The target was a histidine phosphatase family protein: MRLILVRHGETEENVAEIIQGQIHGRLTKRGLEQVRKLALRLKDEEIDVIFSSDLLRAKITALEIAKYHKQTPLYYSADFRERSYGVFEGKPVRYYLKVREAKGGSRESFVPEGGESFVQVMERANKVLNKIFKDYKGRCVLVVAHGGFNKALLGVLLKLPPSEAINLEQANACINIIQVADNAQHKVHVINSIEHL

The starting nanobody, numbered sequentially along its chain, was: EVQLVESGGGLVQPGGSLRLSCTASGMTEKDYIMGWYRQAPGNQRELAATINSRGSTDYADSVKGRFTISRDKNTVYLQMNSLKPEDTAVYYCHLELFLSSTLSMAYWGQGTQVTVSS

This is the structural model for those sequences.
Amino acid sequence: MRLILVRHGETEENVAEIIQGQIHGRLTKRGLEQVRKLALRLKDEEIDVIFSSDLLRAKITALEIAKYHKQTPLYYSADFRERSYGVFEGKPVRYYLKVREAKGGSRESFVPEGGESFVQVMERANKVLNKIFKDYKGRCVLVVAHGGFNKALLGVLLKLPPSEAINLEQANACINIIQVADNAQHKVHVINSIEHL
Amino acid sequence: EVQLVESGGGLVQPGGSLRLSCTASGMTEKDYIMGWYRQAPGNQRELAATINSRGSTDYADSVKGRFTISRDKNTVYLQMNSLKPEDTAVYYCHLELFLSSTLSMAYWGQGTQVTVSS
Repeated sequence: MRLILVRHGETEENVAEIIQGQIHGRLTKRGLEQVRKLALRLKDEEIDVIFSSDLLRAKITALEIAKYHKQTPLYYSADFRERSYGVFEGKPVRYYLKVREAKGGSRESFVPEGGESFVQVMERANKVLNKIFKDYKGRCVLVVAHGGFNKALLGVLLKLPPSEAINLEQANACINIIQVADNAQHKVHVINSIEHL
Repeated sequence: EVQLVESGGGLVQPGGSLRLSCTASGMTEKDYIMGWYRQAPGNQRELAATINSRGSTDYADSVKGRFTISRDKNTVYLQMNSLKPEDTAVYYCHLELFLSSTLSMAYWGQGTQVTVSS
């Protein structure tokens, strides 16, 4: 399976350094331009199916790409949502970091009240990867998702411990391309590419 | 196969009214969200109004009190009253069919032009 994994365009919450998690955000004008360029970069890719997170910022990104793939099935799935940050959603990133650091323990295992740890996102990412691989073996799959989710999925694919996967970089509107194989000998073609921007 | 058939739209003066309709043929799912997104030139598509299979509605703040979404079987209607130049956009019918609690299939209409000018 050829996996093309992308992050949504820049949001107002990204610029304001506000945690979005699973609440909806709004693309900036720069975010819209990033998404337009992302869609143009992908227009000649032979994509058999598009999966998007059901969060609005991902839906809008996926829709722009789908303009060039009119015969390609488009699915929305909660399985591709960003990490839930629970009570910290809508709060400044600085406030979250302060509270997390005061609690101690590892970044990747910290569970925000009403939310998910990064380890739990990796478990969710692994489950959805196994579902799409089973159904789309030998196909090209586009996934439109989020910074935290993409790090988690890449960590699963690269067999990284959660402590390393959480530190991966995922720029807004970046592209990752991986050949997913039965024997788990996955081939990475590109990670976190922004060359189209 | 699901197909969306849109009708309505056109040119209207400020303060006028239009009614859009969208019929989802071939739809067998009983759990869905259906409605319209709109796209003005140079902007992203944005929610205008939706209605779900249980009759619950959602409206963008910019249209609330002026637009009314309703449904009859597999057809949805958007009654647009007190139209403003800012409502000028292509209106796209959108359908989400829920295959499970966490997975939906998305369909988009071809769009219909609504133009509000004096």

All structures and binding outcomes described here came from computation rather than experiment.

With L99I, predicted affinity stayed about level with that of the template, the best design so far. In the binder's CDR3 loop, L99 rested against target Y75, and isoleucine did the same. Either hydrophobic isomer seemed to suit the aromatic ring, and the template kept its leucine.

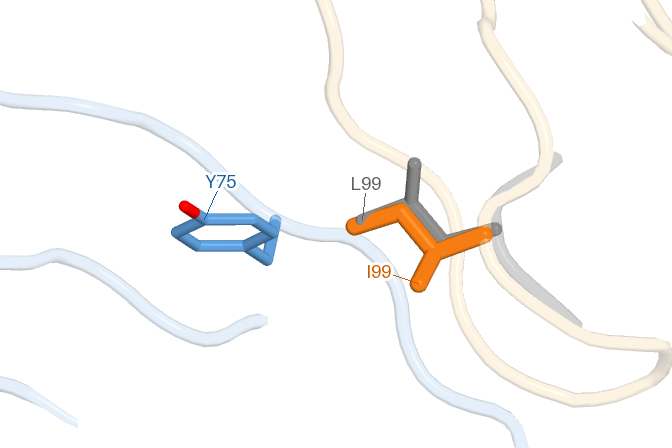
L99I beside target Y75, with the old side chain gray, the new one orange and the target blue. Dashes in these pictures mark polar contacts in a single prediction; the discussion ignores those that don't recur across predictions.

The outcome of E96W/L103I, both in CDR3, was a large loss of predicted binding. Binder E96 had formed a salt bridge with target K59 and leaned on Y76, while binder L103 lay against target Y75. The mutant could not be placed reliably on the target. Trading a charge pair for a bulky indole was a plausible cause, although neither substitution was tested alone.

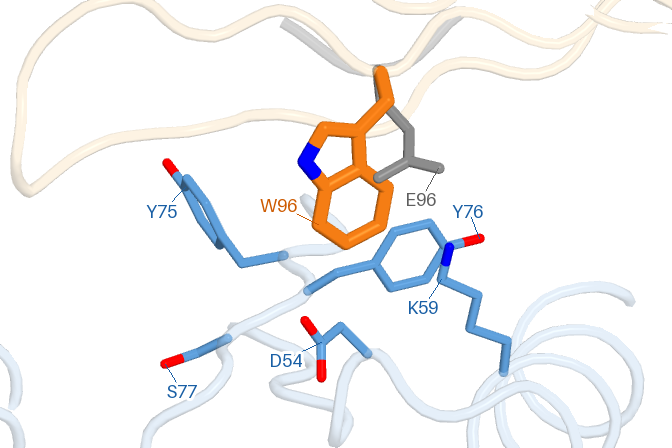
E96W laid onto the template's pose, near target D54, K59 and Y76.

The takeaway for L99D was that modelled binding deteriorated sharply. Leucine's contact with target Y75 gave way to a complex with no dependable arrangement. Since isoleucine had been tolerated, the short, charged aspartate was probably a poor partner for the ring and costly to remove from water.

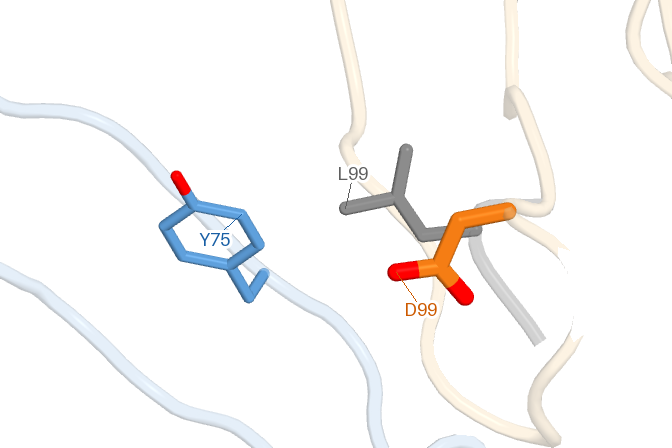
L99D laid onto the template's pose, beside target Y75.

Edited by H94F/A106V in CDR3, the binder was predicted to bind less strongly. V106 preserved alanine's backbone hydrogen bond to target L74 and its packing against L74 and Y76. Binder H94 had grazed target Y76, whereas F94 found no lasting contact. Elsewhere, the salt bridges from binder E46 to target R26 and from binder E96 to target K59 disappeared, suggesting that added bulk at one or both sites had disturbed the fit.

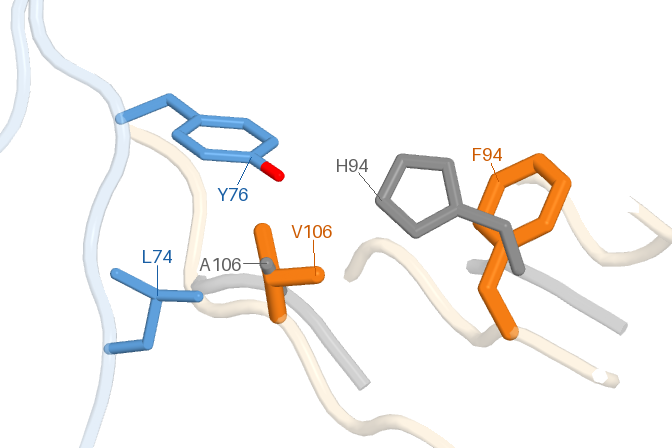
H94F/A106V with target L74 and Y76.

With E96K, computed binding went down steeply. The substitution put a positive charge where glutamate had paired with target K59, and no convincing binding mode remained. The loss of that attraction, perhaps compounded by repulsion between the lysines, was the likely reason.

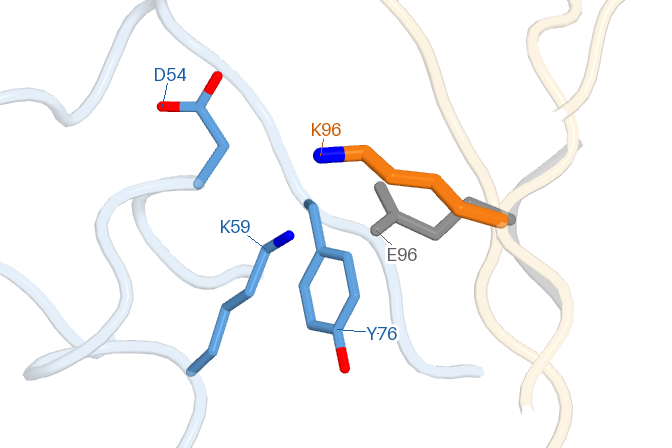
E96K overlaid on the template's pose, with target D54, K59 and Y76.

The CDR3 pair M105V/A106I greatly lowered predicted affinity. Binder M105 had lain against target Y75, and binder A106 had joined backbones with target L74 through a hydrogen bond, but the mutant's placement was uncertain. Valine and isoleucine both branch close to the backbone, so either might have crowded this closely paired stretch.

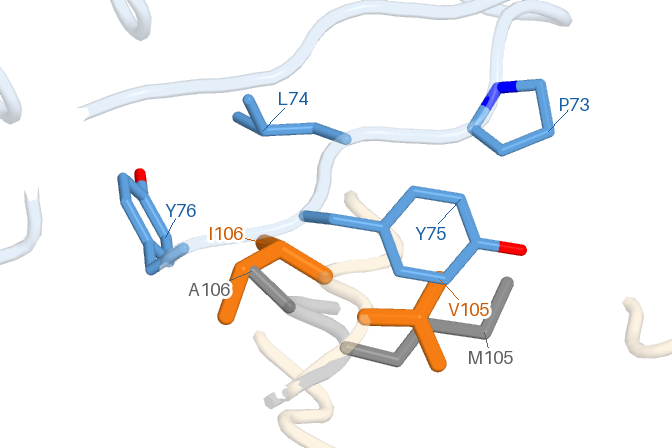
M105V/A106I with target P73, L74, Y75 and Y76.

For L99A/L103V, predicted affinity was diminished relative to the template. Both binder leucines had pressed against target Y75. Once they were shortened, A99 made no consistent contact and V103 only brushed target Y75, Y76 and S77. The smaller side chains apparently lacked the reach to cover the tyrosine.

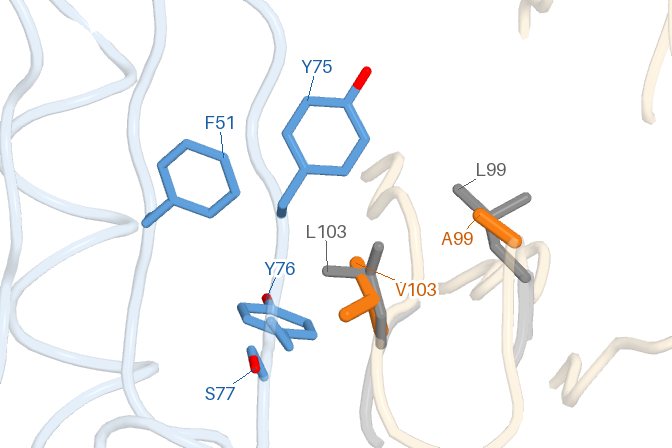
L99A/L103V with target F51, Y75, Y76 and S77.

The outcome of L103M was no real change in computed binding. In place of leucine's packing against target Y75, methionine made glancing contacts with F51, Y75, Y76 and S77. Its flexible chain may have traded a snug contact for several loose ones, and it was not adopted.

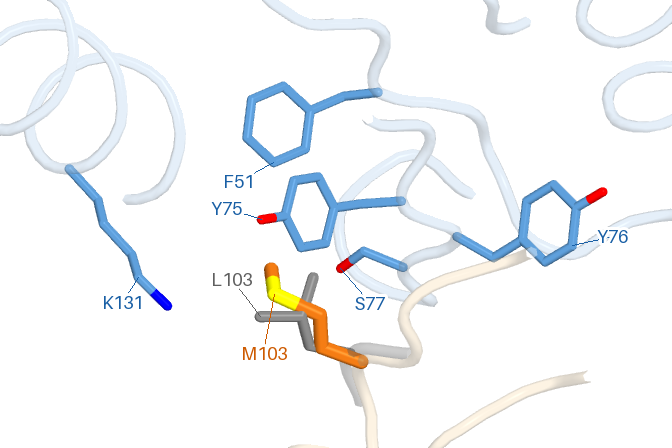
L103M among target F51, Y75, Y76, S77 and K131.

The takeaway for S104R/A106I was a severe deterioration in predicted binding. These CDR3 positions had hydrogen-bonded, backbone to backbone, with target Y76 and L74 respectively, and the mutant had no well-defined position on the target. Backbone pairing holds two chains close together, which may have left too little room for one or both larger side chains.

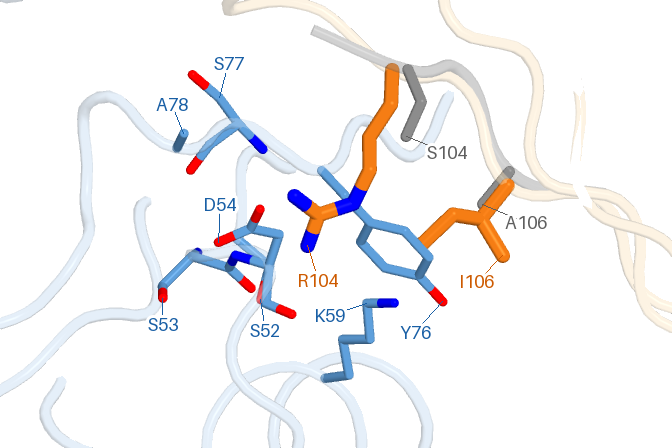
S104R/A106I laid onto the template's pose, near target D54, K59, Y76 and S77.

Carrying E96F/A106L, the binder was expected to bind far less strongly. Phenylalanine could not reproduce the salt bridge to target K59, and leucine added bulk where alanine had fitted against target L74 and Y76. No trustworthy complex emerged, and either substitution could have been responsible.

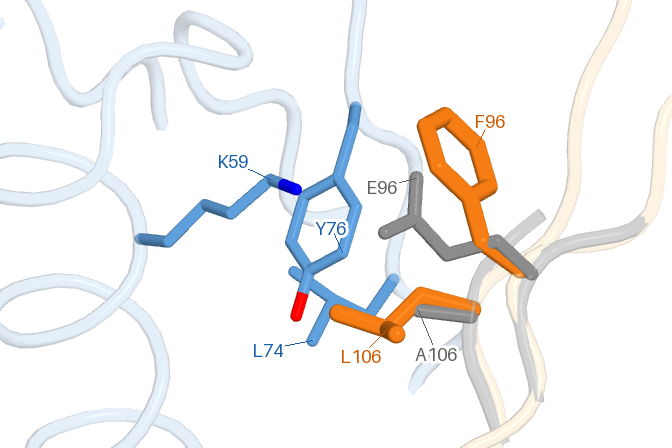
E96F/A106L overlaid on the template's pose, with target K59, L74 and Y76.

With L99I/L103H, modelled binding went down. Binder I99 still met target Y75, but H103 sat against target S77 instead of the tyrosine. Because L99I alone had been neutral, histidine was the likelier cause, perhaps because its polar ring replaced leucine's hydrophobic contact poorly.

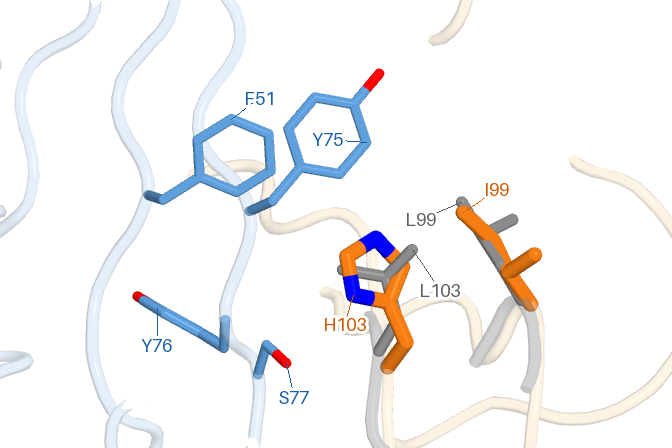
L99I/L103H with target F51, Y75, Y76 and S77.

The CDR3 substitution T102V lowered predicted affinity substantially. Valine retained threonine's backbone hydrogen bonds to target S77 and A78, along with its packing against A78. Yet the binder shifted, so that its framework residues R45 and W108 left target L63 and its E46 lost target R26. The threonine hydroxyl may have helped shape the loop, although the local contacts did not explain the shift.

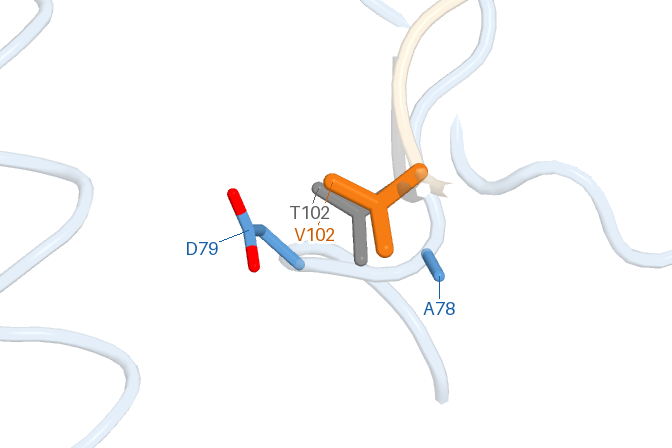
T102V beside target A78 and D79.

For D58N/M105R, predicted affinity improved over the template, which was still the starting sequence. Binder R105 kept methionine's contact with target Y75 and also reached P73, plausibly because arginine's long chain can lie along rings while its charged tip stays hydrated. Position 58, in CDR2, had no stable target contact before or after. The contacts pointed to R105, but the two effects were not separated. This mutant became the template.

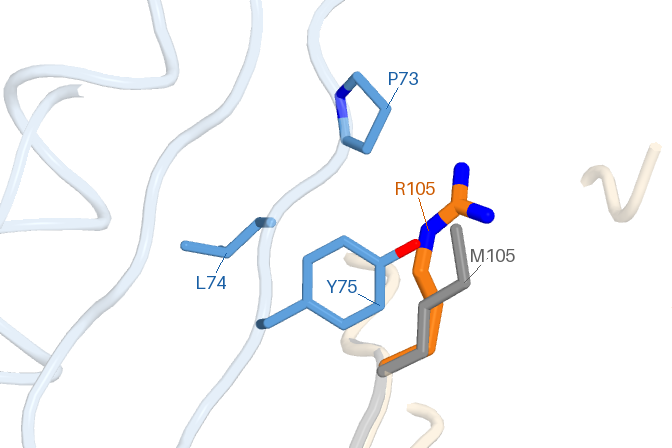
M105R with target P73, L74 and Y75.

The outcome of L103W on this new template was essentially unchanged predicted binding. Where leucine had rested on target Y75, tryptophan spread across F51, Y75, S77, F80, V128 and K131 and hydrogen-bonded to S77 and D79. These richer contacts did not account for the flat result, though the cost of accommodating the large ring may have offset them. The template kept L103.

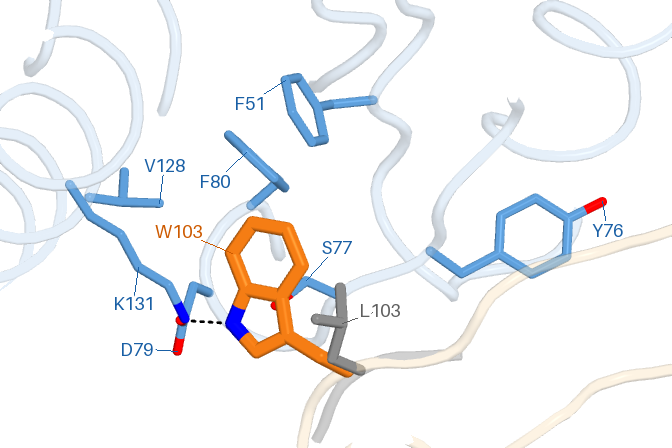
L103W among target F51, S77, D79, F80, V128 and K131.

The takeaway for H94V was that computed binding improved. Histidine had only skimmed target Y76, and valine made no persistent target contact, so the benefit was presumably indirect. A compact hydrophobic residue might have supported the base of CDR3 better than histidine or the phenylalanine tried earlier. V94 joined N58 and R105 in the template.

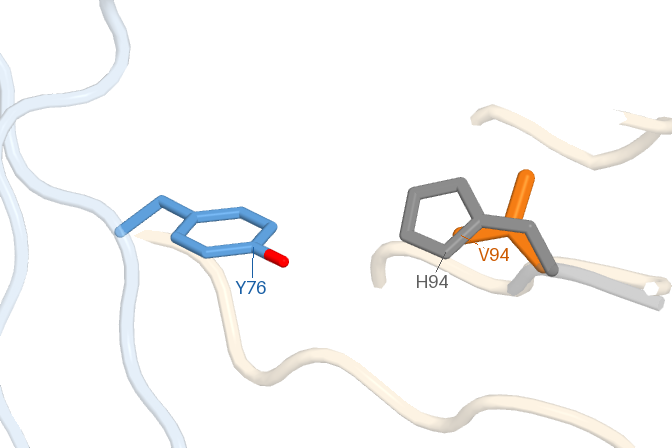
H94V near target Y76.

Edited by F98K/L103W, the binder was predicted to bind more strongly. Binder L103 had by now been touching target F51 and Y75. Tryptophan kept both, added S77, F80, V128 and K131, and again hydrogen-bonded to S77 and D79. CDR3 position 98 did not steadily engage the target as either phenylalanine or lysine. Since L103W had been neutral before, the gain could have come from K98, or from tryptophan working together with K98 or V94. Both substitutions were kept.

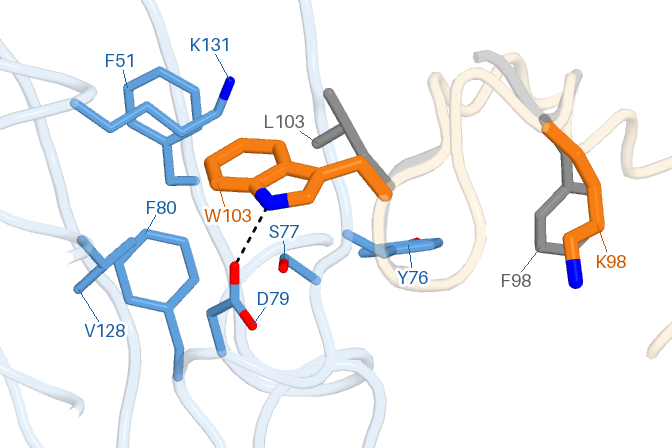
F98K/L103W with target F51, S77, D79, F80, V128 and K131.

The best design overall, D58N/H94V/F98K/L103W/M105R, had a confidently modelled interface and far better predicted binding than the start: EVQLVESGGGLVQPGGSLRLSCTASGMTEKDYIMGWYRQAPGNQRELAATINSRGSTNYADSVKGRFTISRDKNTVYLQMNSLKPEDTAVYYCVLELKLSSTWSRAYWGQGTQVTVSS

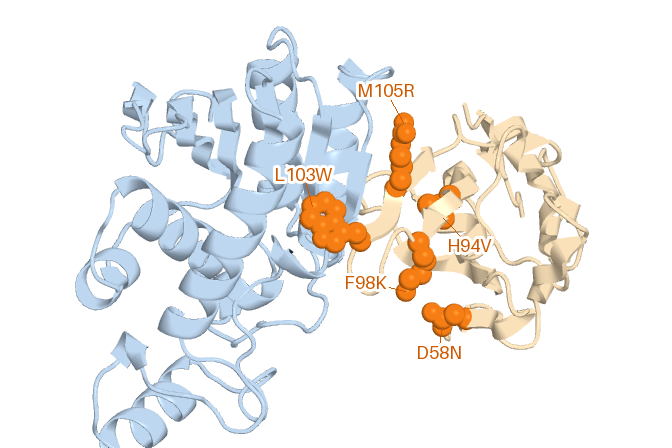
The whole final complex, with the target pale blue, the binder pale orange and side chains that differ from the start as orange spheres.

Taken together, the predictions favored a CDR3 that ran along target L74 to A78, held by backbone hydrogen bonds from binder T102, S104 and A106. They favored glutamate at binder 96 opposite target K59, and leucine or isoleucine at 99 against target Y75. Binder 103 suited a sizeable, mostly hydrophobic side chain, with tryptophan reaching target F80 and V128, while arginine at 105 spanned target P73 and Y75. The gains with these two came only alongside K98 and N58 respectively, whereas valine at 94 helped as a single substitution. The binder's framework completed the interface, with Q44 against target R26, L27 and I60, E46 paired with target R26, and R45 and W108 on target L63.

The predictions disfavored reversing the charge at binder 96, putting aspartate at 99 and replacing T102 with valine. On the less direct evidence of paired substitutions, they also argued against aromatic residues at 96, shortening both 99 and 103, histidine at 103, and extra bulk at 94, 104 or 106.